Side-chain replacements in a minibinder against a CopG-like protein

The target is a CopG-like ribbon-helix-helix domain-containing protein from Cyanophyceae.

Target sequence: MALTTSTEMSKRTTIVLPDKIFADLEKWADEEGRPTANLAAFLVEQAVRAKYSSEYPKPESRTKD

Starting binder sequence: SKSKLEILAEEVIELGKKIIDIALDVLAKSDDDDPEVTTIIASSALIVALAEHLLRKGVDSPSNIEILKISREGLRMLYKKVEAKAQ

The predicted pose of the binder on its target:
Amino acid sequence: MALTTSTEMSKRTTIVLPDKIFADLEKWADEEGRPTANLAAFLVEQAVRAKYSSEYPKPESRTKD
Amino acid sequence: SKSKLEILAEEVIELGKKIIDIALDVLAKSDDDDPEVTTIIASSALIVALAEHLLRKGVDSPSNIEILKISREGLRMLYKKVEAKAQ
């Protein structure tokens, strides 16, 4: 059971992209001075978070007490 | 009026977000782990992010148009795969 892995609970996944798309992603990462995998992980996380944010009214019910 | 880049980028973004919605629903309903579905989510998310990046830069060049057309075809393939999983 992986629920007890503490600070760094991450899973690996494979991405499959056309060559020209992957090359453009690499170019973008180079422009920002970061590894391609680092940028890719960030972008995937952002996309998933945006979906959940748009489905529920986050500020009212999601507390930060 | 919208440029060709804007039209294509918006199409890619819309299709990719739809694929992600379906794929997340598949994961929520069925299983412990389906690596093909997580691959669809990650790949679609990256294609959408690139299309949004190109849209923000706004450079309407033949190479950017070609990238968006390839992105659209790639998403069409991912859409078929995720629909099969949602069966």

However plausible, all structures and binding effects here are computed predictions, not measurements.

1. With G to F at position 74 introduced, the binder's predicted affinity rises. Glycine, in helix 3, makes no lasting contact, whereas phenylalanine lies against target V16 and P18, probably covering nonpolar loop surface that was left bare. Binder L24 also reaches target Y52. This variant becomes the running best.

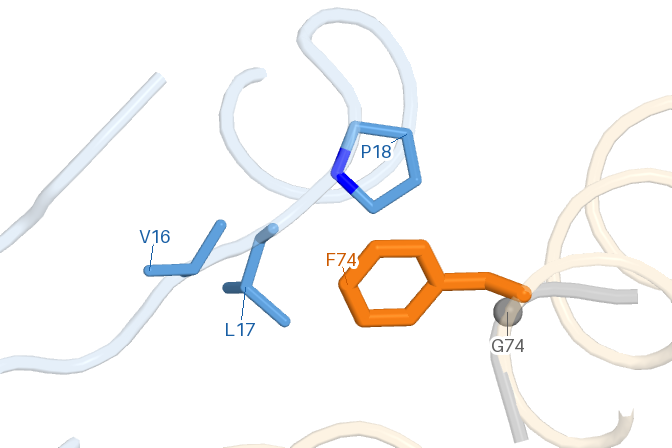
G to F at position 74 beside target V16, L17 and P18, with the old side chain gray, the new one orange and target residues blue. Dashes in these pictures mark polar contacts in a single prediction; the text goes by what most predictions agree on, which may be fewer bonds.

2. A to G at position 49 and I to V at position 67 together are predicted to render the binder more potent. Both smaller residues ease away from their partners, position 49 from target W28 and L43, and position 67 from target I21 and D24. Among other shifts, binder L46 gains target L25 and loses V44. Less bulk may let helices 2 and 3 settle differently, though neither replacement can be credited alone. Both are carried forward.

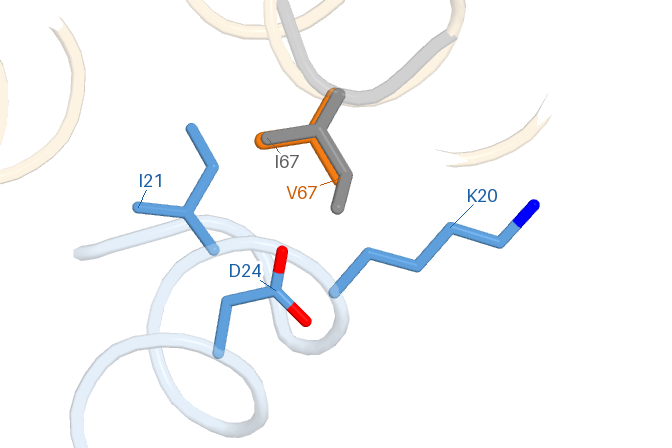
I to V at position 67 near target K20, I21 and D24, with the old binder laid onto the new pose.

3. L to Y at position 24 with F to Y at position 74 is expected to leave the binder holding the target far less tightly. Y24, in helix 1, keeps leucine's contact with target K51. Y74 retains target P18 but exchanges packing against V16 and L17 for a hydrogen bond to the V16 backbone, possibly a poor trade on a nonpolar patch. The pair is dropped.

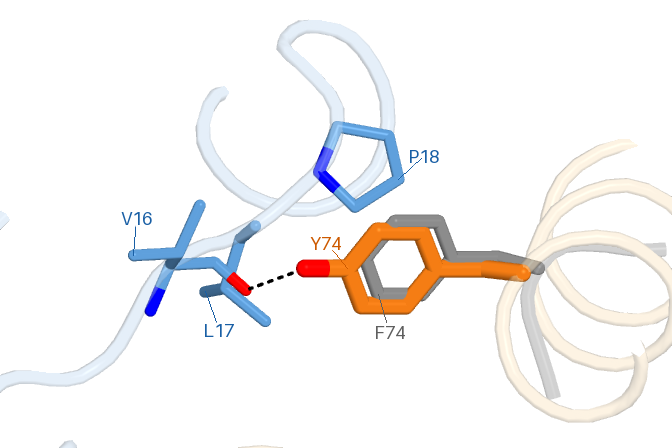
F to Y at position 74, with target V16, L17 and P18.

4. Predicted affinity for the variant with K to R at position 2 and A to L at position 45 goes down sharply. Position 2, in a loop, engages the target in neither form. In helix 2, leucine extends alanine's contact with target V44 to A47 and V48, but the salt bridge from binder K57 to target E31 disappears. The added bulk may push the helix out of place. Neither replacement is kept.

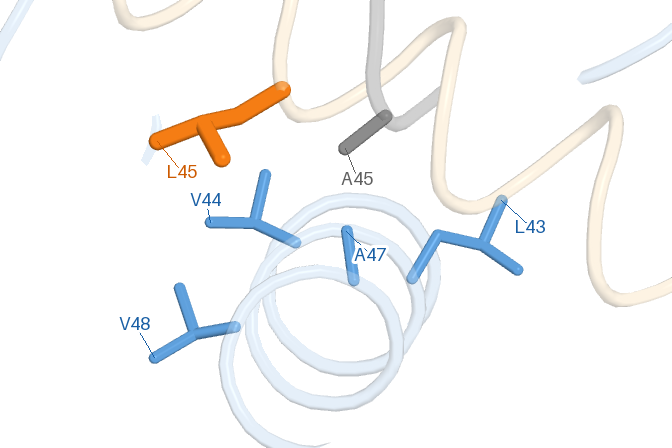
A to L at position 45, with target L43, V44, A47 and V48.

5. Once E to K at position 14 and I to K at position 20 are made, the modelled binder binds more loosely. Position 14 stays off the interface. Binder I20 only grazes target A47, while lysine rests against it and hydrogen-bonds to its backbone. These added contacts do not explain the decline, and the running best stands.

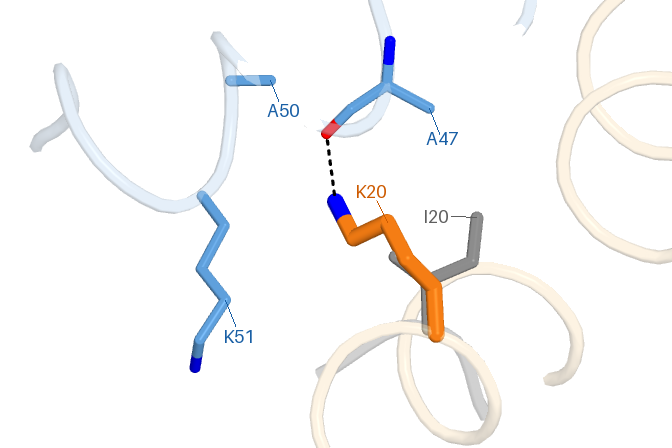
I to K at position 20, with target A47, A50 and K51.

6. For S to M at position 43, the predicted verdict is an equivalent binder. Serine hydrogen-bonds to the backbone of target V16, whereas methionine lies along I15, V16 and L17. Nearby, binder T39 loses its hydrogen bond to the backbone of target T14. New nonpolar contact seems to offset the lost polar bonds, and serine stays.

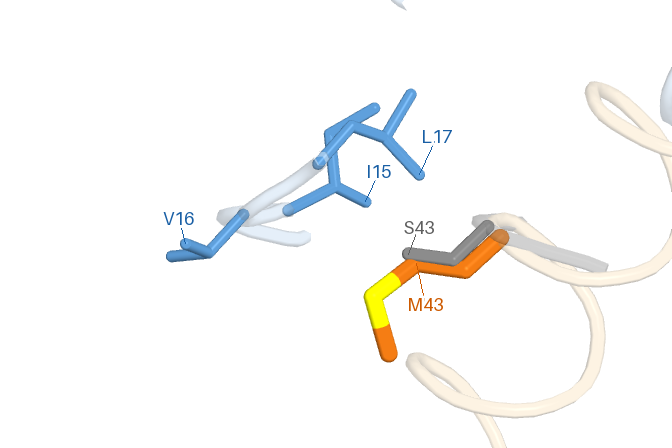
S to M at position 43, with target I15, V16 and L17.

7. With A to I at position 42 and I to Q at position 70 introduced, computed affinity falls steeply. The variant cannot be placed reliably on the target, so only the old contacts offer clues. Binder A42 skims target T13, T14, I15 and V44, where isoleucine may not fit. Binder I70 covers target P18, K20 and I21, which a polar amide may suit poorly. Both replacements are discarded.

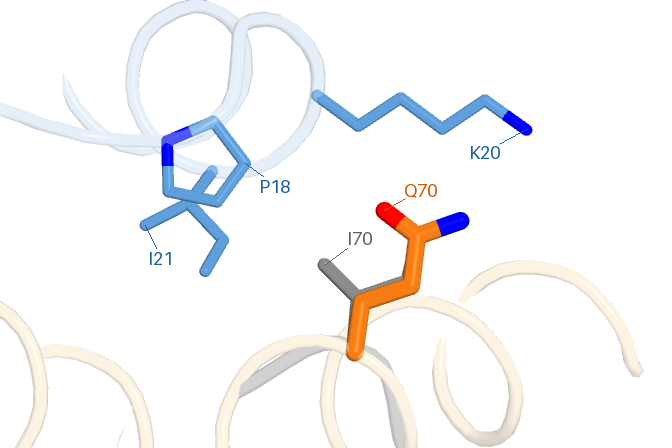
I to Q at position 70 near target P18, K20 and I21, with the variant laid onto the earlier pose.

8. T to N at position 39 and F to I at position 74 are predicted to render the binder much less potent than the running best. No dependable bound arrangement emerges. Both original residues hold the same target loop, T39 through T14 and V16, and F74 through V16, L17 and P18. Changing them together may release that loop at both ends. Neither is carried forward.

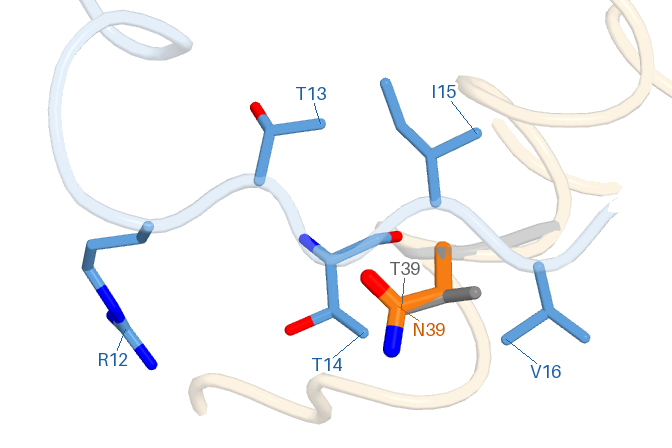
T to N at position 39, superimposed on the earlier pose beside target R12 through V16.

9. L to H at position 24 with I to L at position 70 probably leaves the binder far weaker, according to the prediction, and its placement is uncertain. Binder L24 normally leans on target K51, and binder I70 on target P18, K20 and I21. Histidine adds polarity and leucine moves a side-chain branch, so either could spoil the fit. The running best is unchanged.

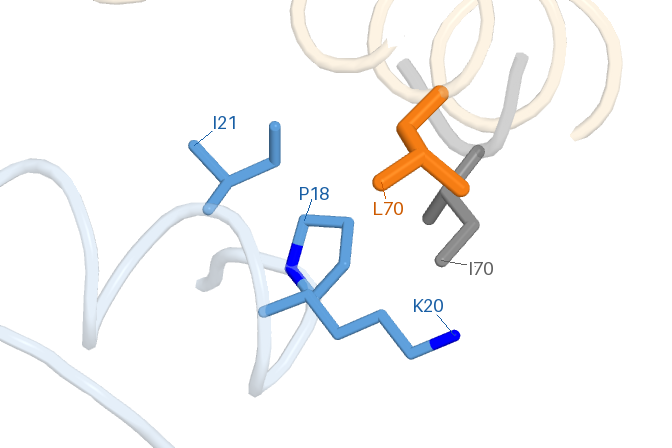
I to L at position 70, with target P18, K20 and I21.

10. Predicted affinity for the variant with L to I at position 46 and V to T at position 67 goes up. Isoleucine keeps target I15, L25 and A40, gives up L17, and adds L43 and V44. Threonine is about valine's size but carries a hydroxyl, and it turns faint contact into hydrogen bonds with target K20 and D24 and packing against I21 and D24. Binder S63 also gains hydrogen bonding to target K20. Either the nonpolar fit or the polar network could be responsible, and both replacements enter the running best.

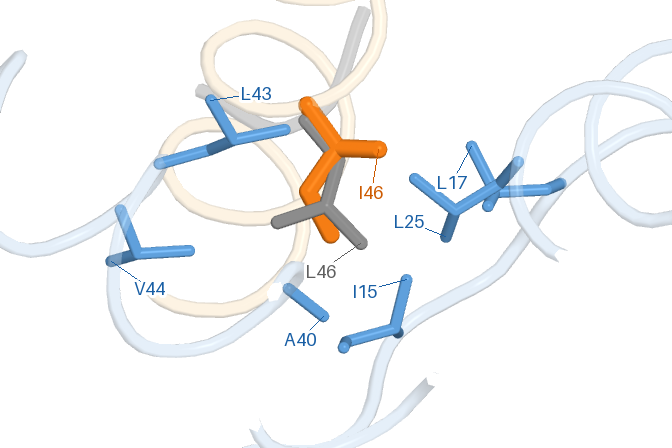
L to I at position 46, with target I15, L17, L25, A40, L43 and V44.

11. Once K to H at position 57 is made, the binder is expected to bind about as before. Lysine forms a salt bridge with target E31, while the shorter, mostly neutral histidine finds no stable partner. That bridge therefore seems to contribute little, as is common for charge pairs exposed to water. Lysine is retained.

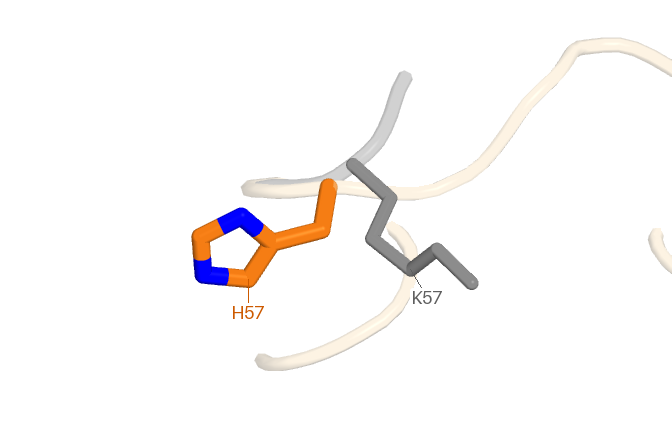
K to H at position 57, with the old binder laid onto the new pose and no target residue near enough to draw.

12. For G to L at position 49, the computed verdict is a greatly impaired binder. Glycine just brushes target W28 and L43. Leucine presses against target L43, Q46 and A47, but binder A45 loses target V44 and binder L50 loses target I21. This lone replacement suggests that bulk here props helix 2 away from its other partners. Glycine stays.

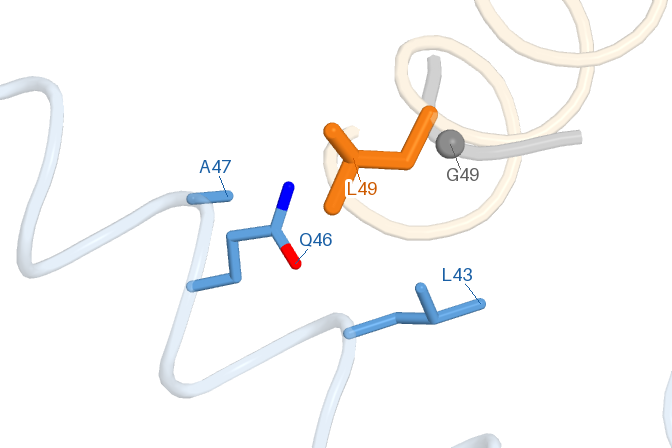
G to L at position 49, with target L43, Q46 and A47.

13. With I to A at position 20 and L to I at position 24 introduced, predicted affinity falls a long way. Position 20 loses its light touch on target A47, and position 24 no longer reaches target K51. Binder L50 also parts from target I21 and D24, hinting that changes in helix 1 can unsettle helix 2. The pair is set aside.

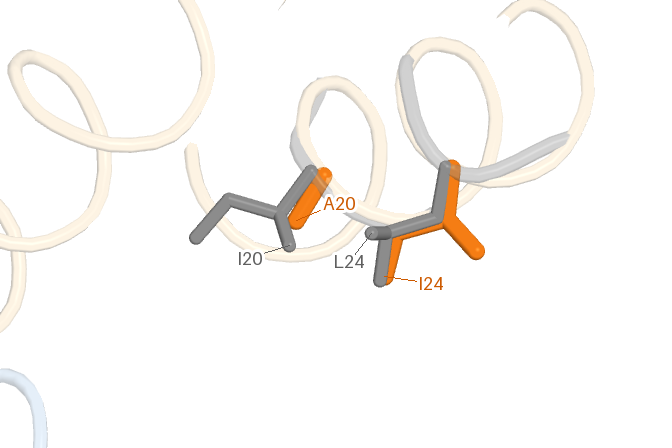
L to I at position 24 and I to A at position 20, with the old binder laid onto the new pose and no target residue near enough to draw.

14. A to R at position 45 and L to I at position 50 are expected to render the binder far less potent. Arginine stretches beyond target V44 to A47 and V48, bringing bulk and charge to a nonpolar surface. Position 50 shifts from target I21 and D24 to L25 and W28. Either change might account for the loss, and neither is kept.

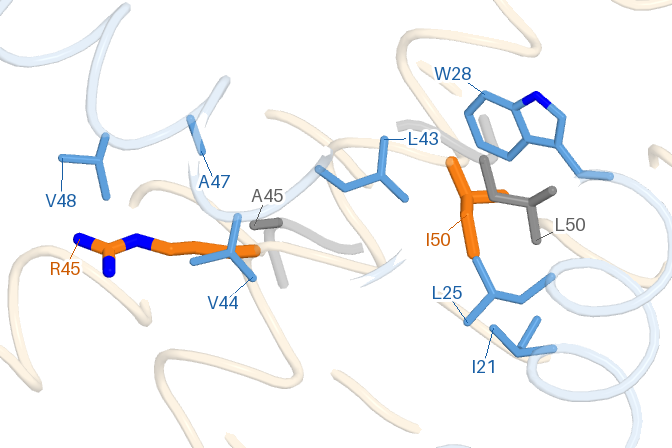
L to I at position 50 and A to R at position 45, with target I21, L25, W28, L43, V44, A47 and V48.

15. G to I at position 49 with L to E at position 50 leaves the binder, as modelled, binding much less tightly and without a trustworthy placement. Isoleucine may crowd the spot where glycine approaches target W28 and L43. Glutamate would put a negative charge where leucine meets nonpolar I21 and acidic D24 of the target. The running best stands.

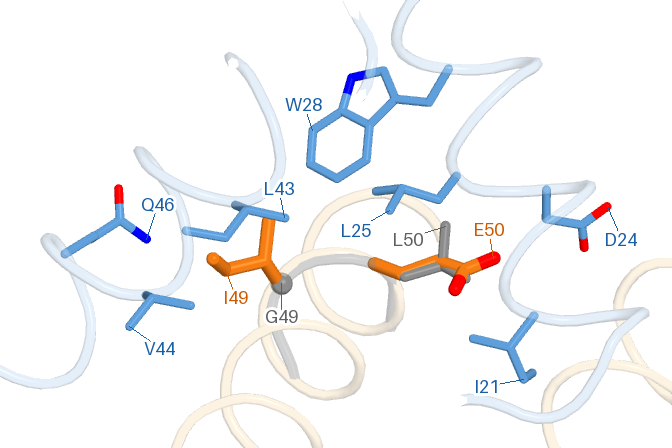
L to E at position 50 and G to I at position 49, overlaid on the earlier pose near target residues including I21, D24, W28 and L43.

16. Predicted affinity for the variant with H to V at position 53 goes down. Both residues contact target W28, but a flat histidine ring may match tryptophan better than a short, branched side chain does. Binder L50, S63 and T67 also lose some contact with target I21, K20 and D24, respectively. Histidine remains.

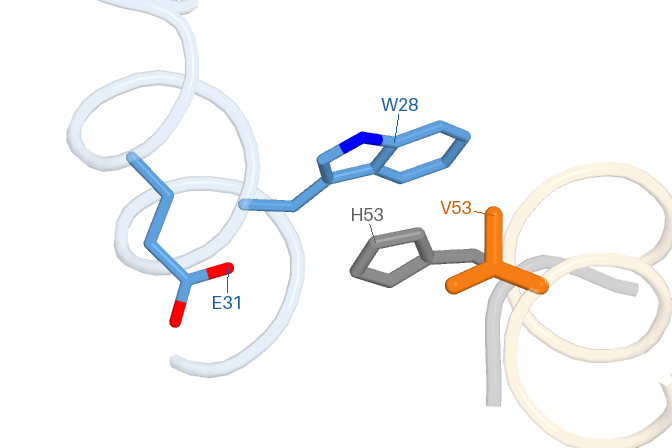
H to V at position 53, with target W28 and E31.

17. Once S to Y at position 43 and A to W at position 45 are made, the computed binding is far looser. Tyrosine preserves serine's hydrogen bond to the backbone of target V16 and adds contact with I15 through L17. Tryptophan meets target A47 instead of V44. Binder D21 loses its salt bridge to target K51, and binder T39 its hydrogen bond to target T14, suggesting that one or both large rings disturb the seating. Both are dropped.

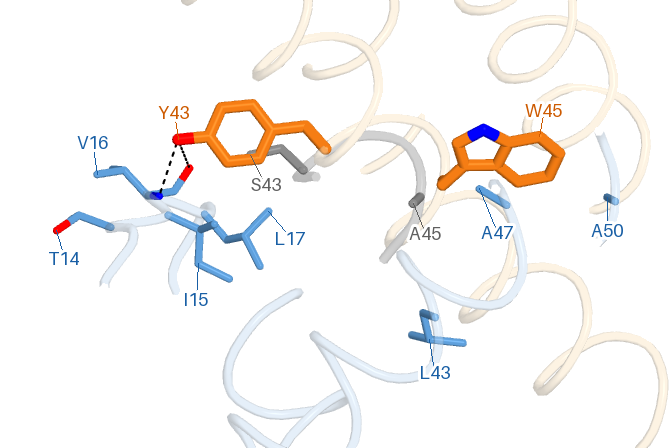
S to Y at position 43 and A to W at position 45, with target T14 through L17, L43, A47 and A50.

18. For H to K at position 53 with F to T at position 74, the predicted verdict is a severely impaired binder. Its bound position is too uncertain to assign contacts. The pair removes the ring facing target W28 and the ring covering target V16 and P18, and flexible lysine and small threonine probably reproduce neither surface. Neither replacement is kept.

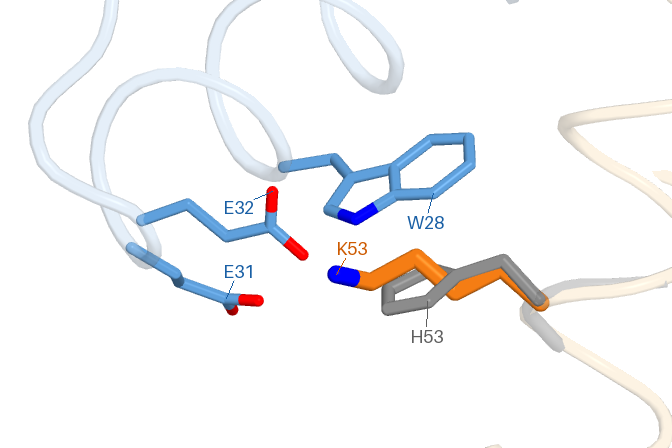
H to K at position 53, superimposed on the earlier pose beside target W28, E31 and E32.

The best design overall is the variant from trial 10. Relative to the start, it carries L to I at position 46, A to G at position 49, I to T at position 67 and G to F at position 74. It is predicted to bind far better than the start, and its interface is modelled with confidence.

Final binder sequence: SKSKLEILAEEVIELGKKIIDIALDVLAKSDDDDPEVTTIIASSAIIVGLAEHLLRKGVDSPSNIETLKISREFLRMLYKKVEAKAQ

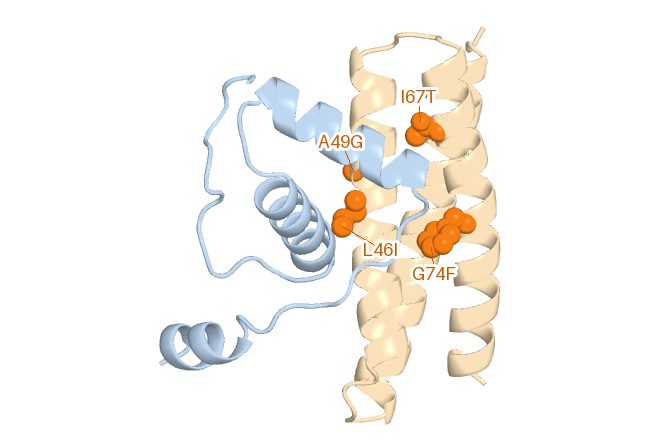
The whole final complex, with the target pale blue, the binder pale orange and the side chains that differ from the start as orange spheres.

Against this target, the predictions favor a nonpolar center on binder helices 2 and 3. Binder I46 spans target I15, L25, A40, L43 and V44, while binder L50 and I70 converge on target I21. Rings are preferred on either side, with phenylalanine at position 74 over target V16 and P18, and histidine at position 53 against target W28. From helix 1, L24 and D21 hold target K51.

Small hydroxyl-bearing residues supply the hydrogen bonds: binder T39 and S43 to the backbone of the target loop, and binder S63 and T67 around target K20 and D24. Position 43 also accepts methionine, and the salt bridge from position 57 appears dispensable.

The predictions disfavor bulk where helix 2 approaches target L43 through V48. Glycine suits position 49, and alanine seems to suit position 45, although larger residues there appear only in paired trials. With the same caveat, they disfavor a charge at position 50 and departures from binder L24, I70 or F74. A larger side chain that gains contacts of its own is best avoided when it costs its neighbors their fit.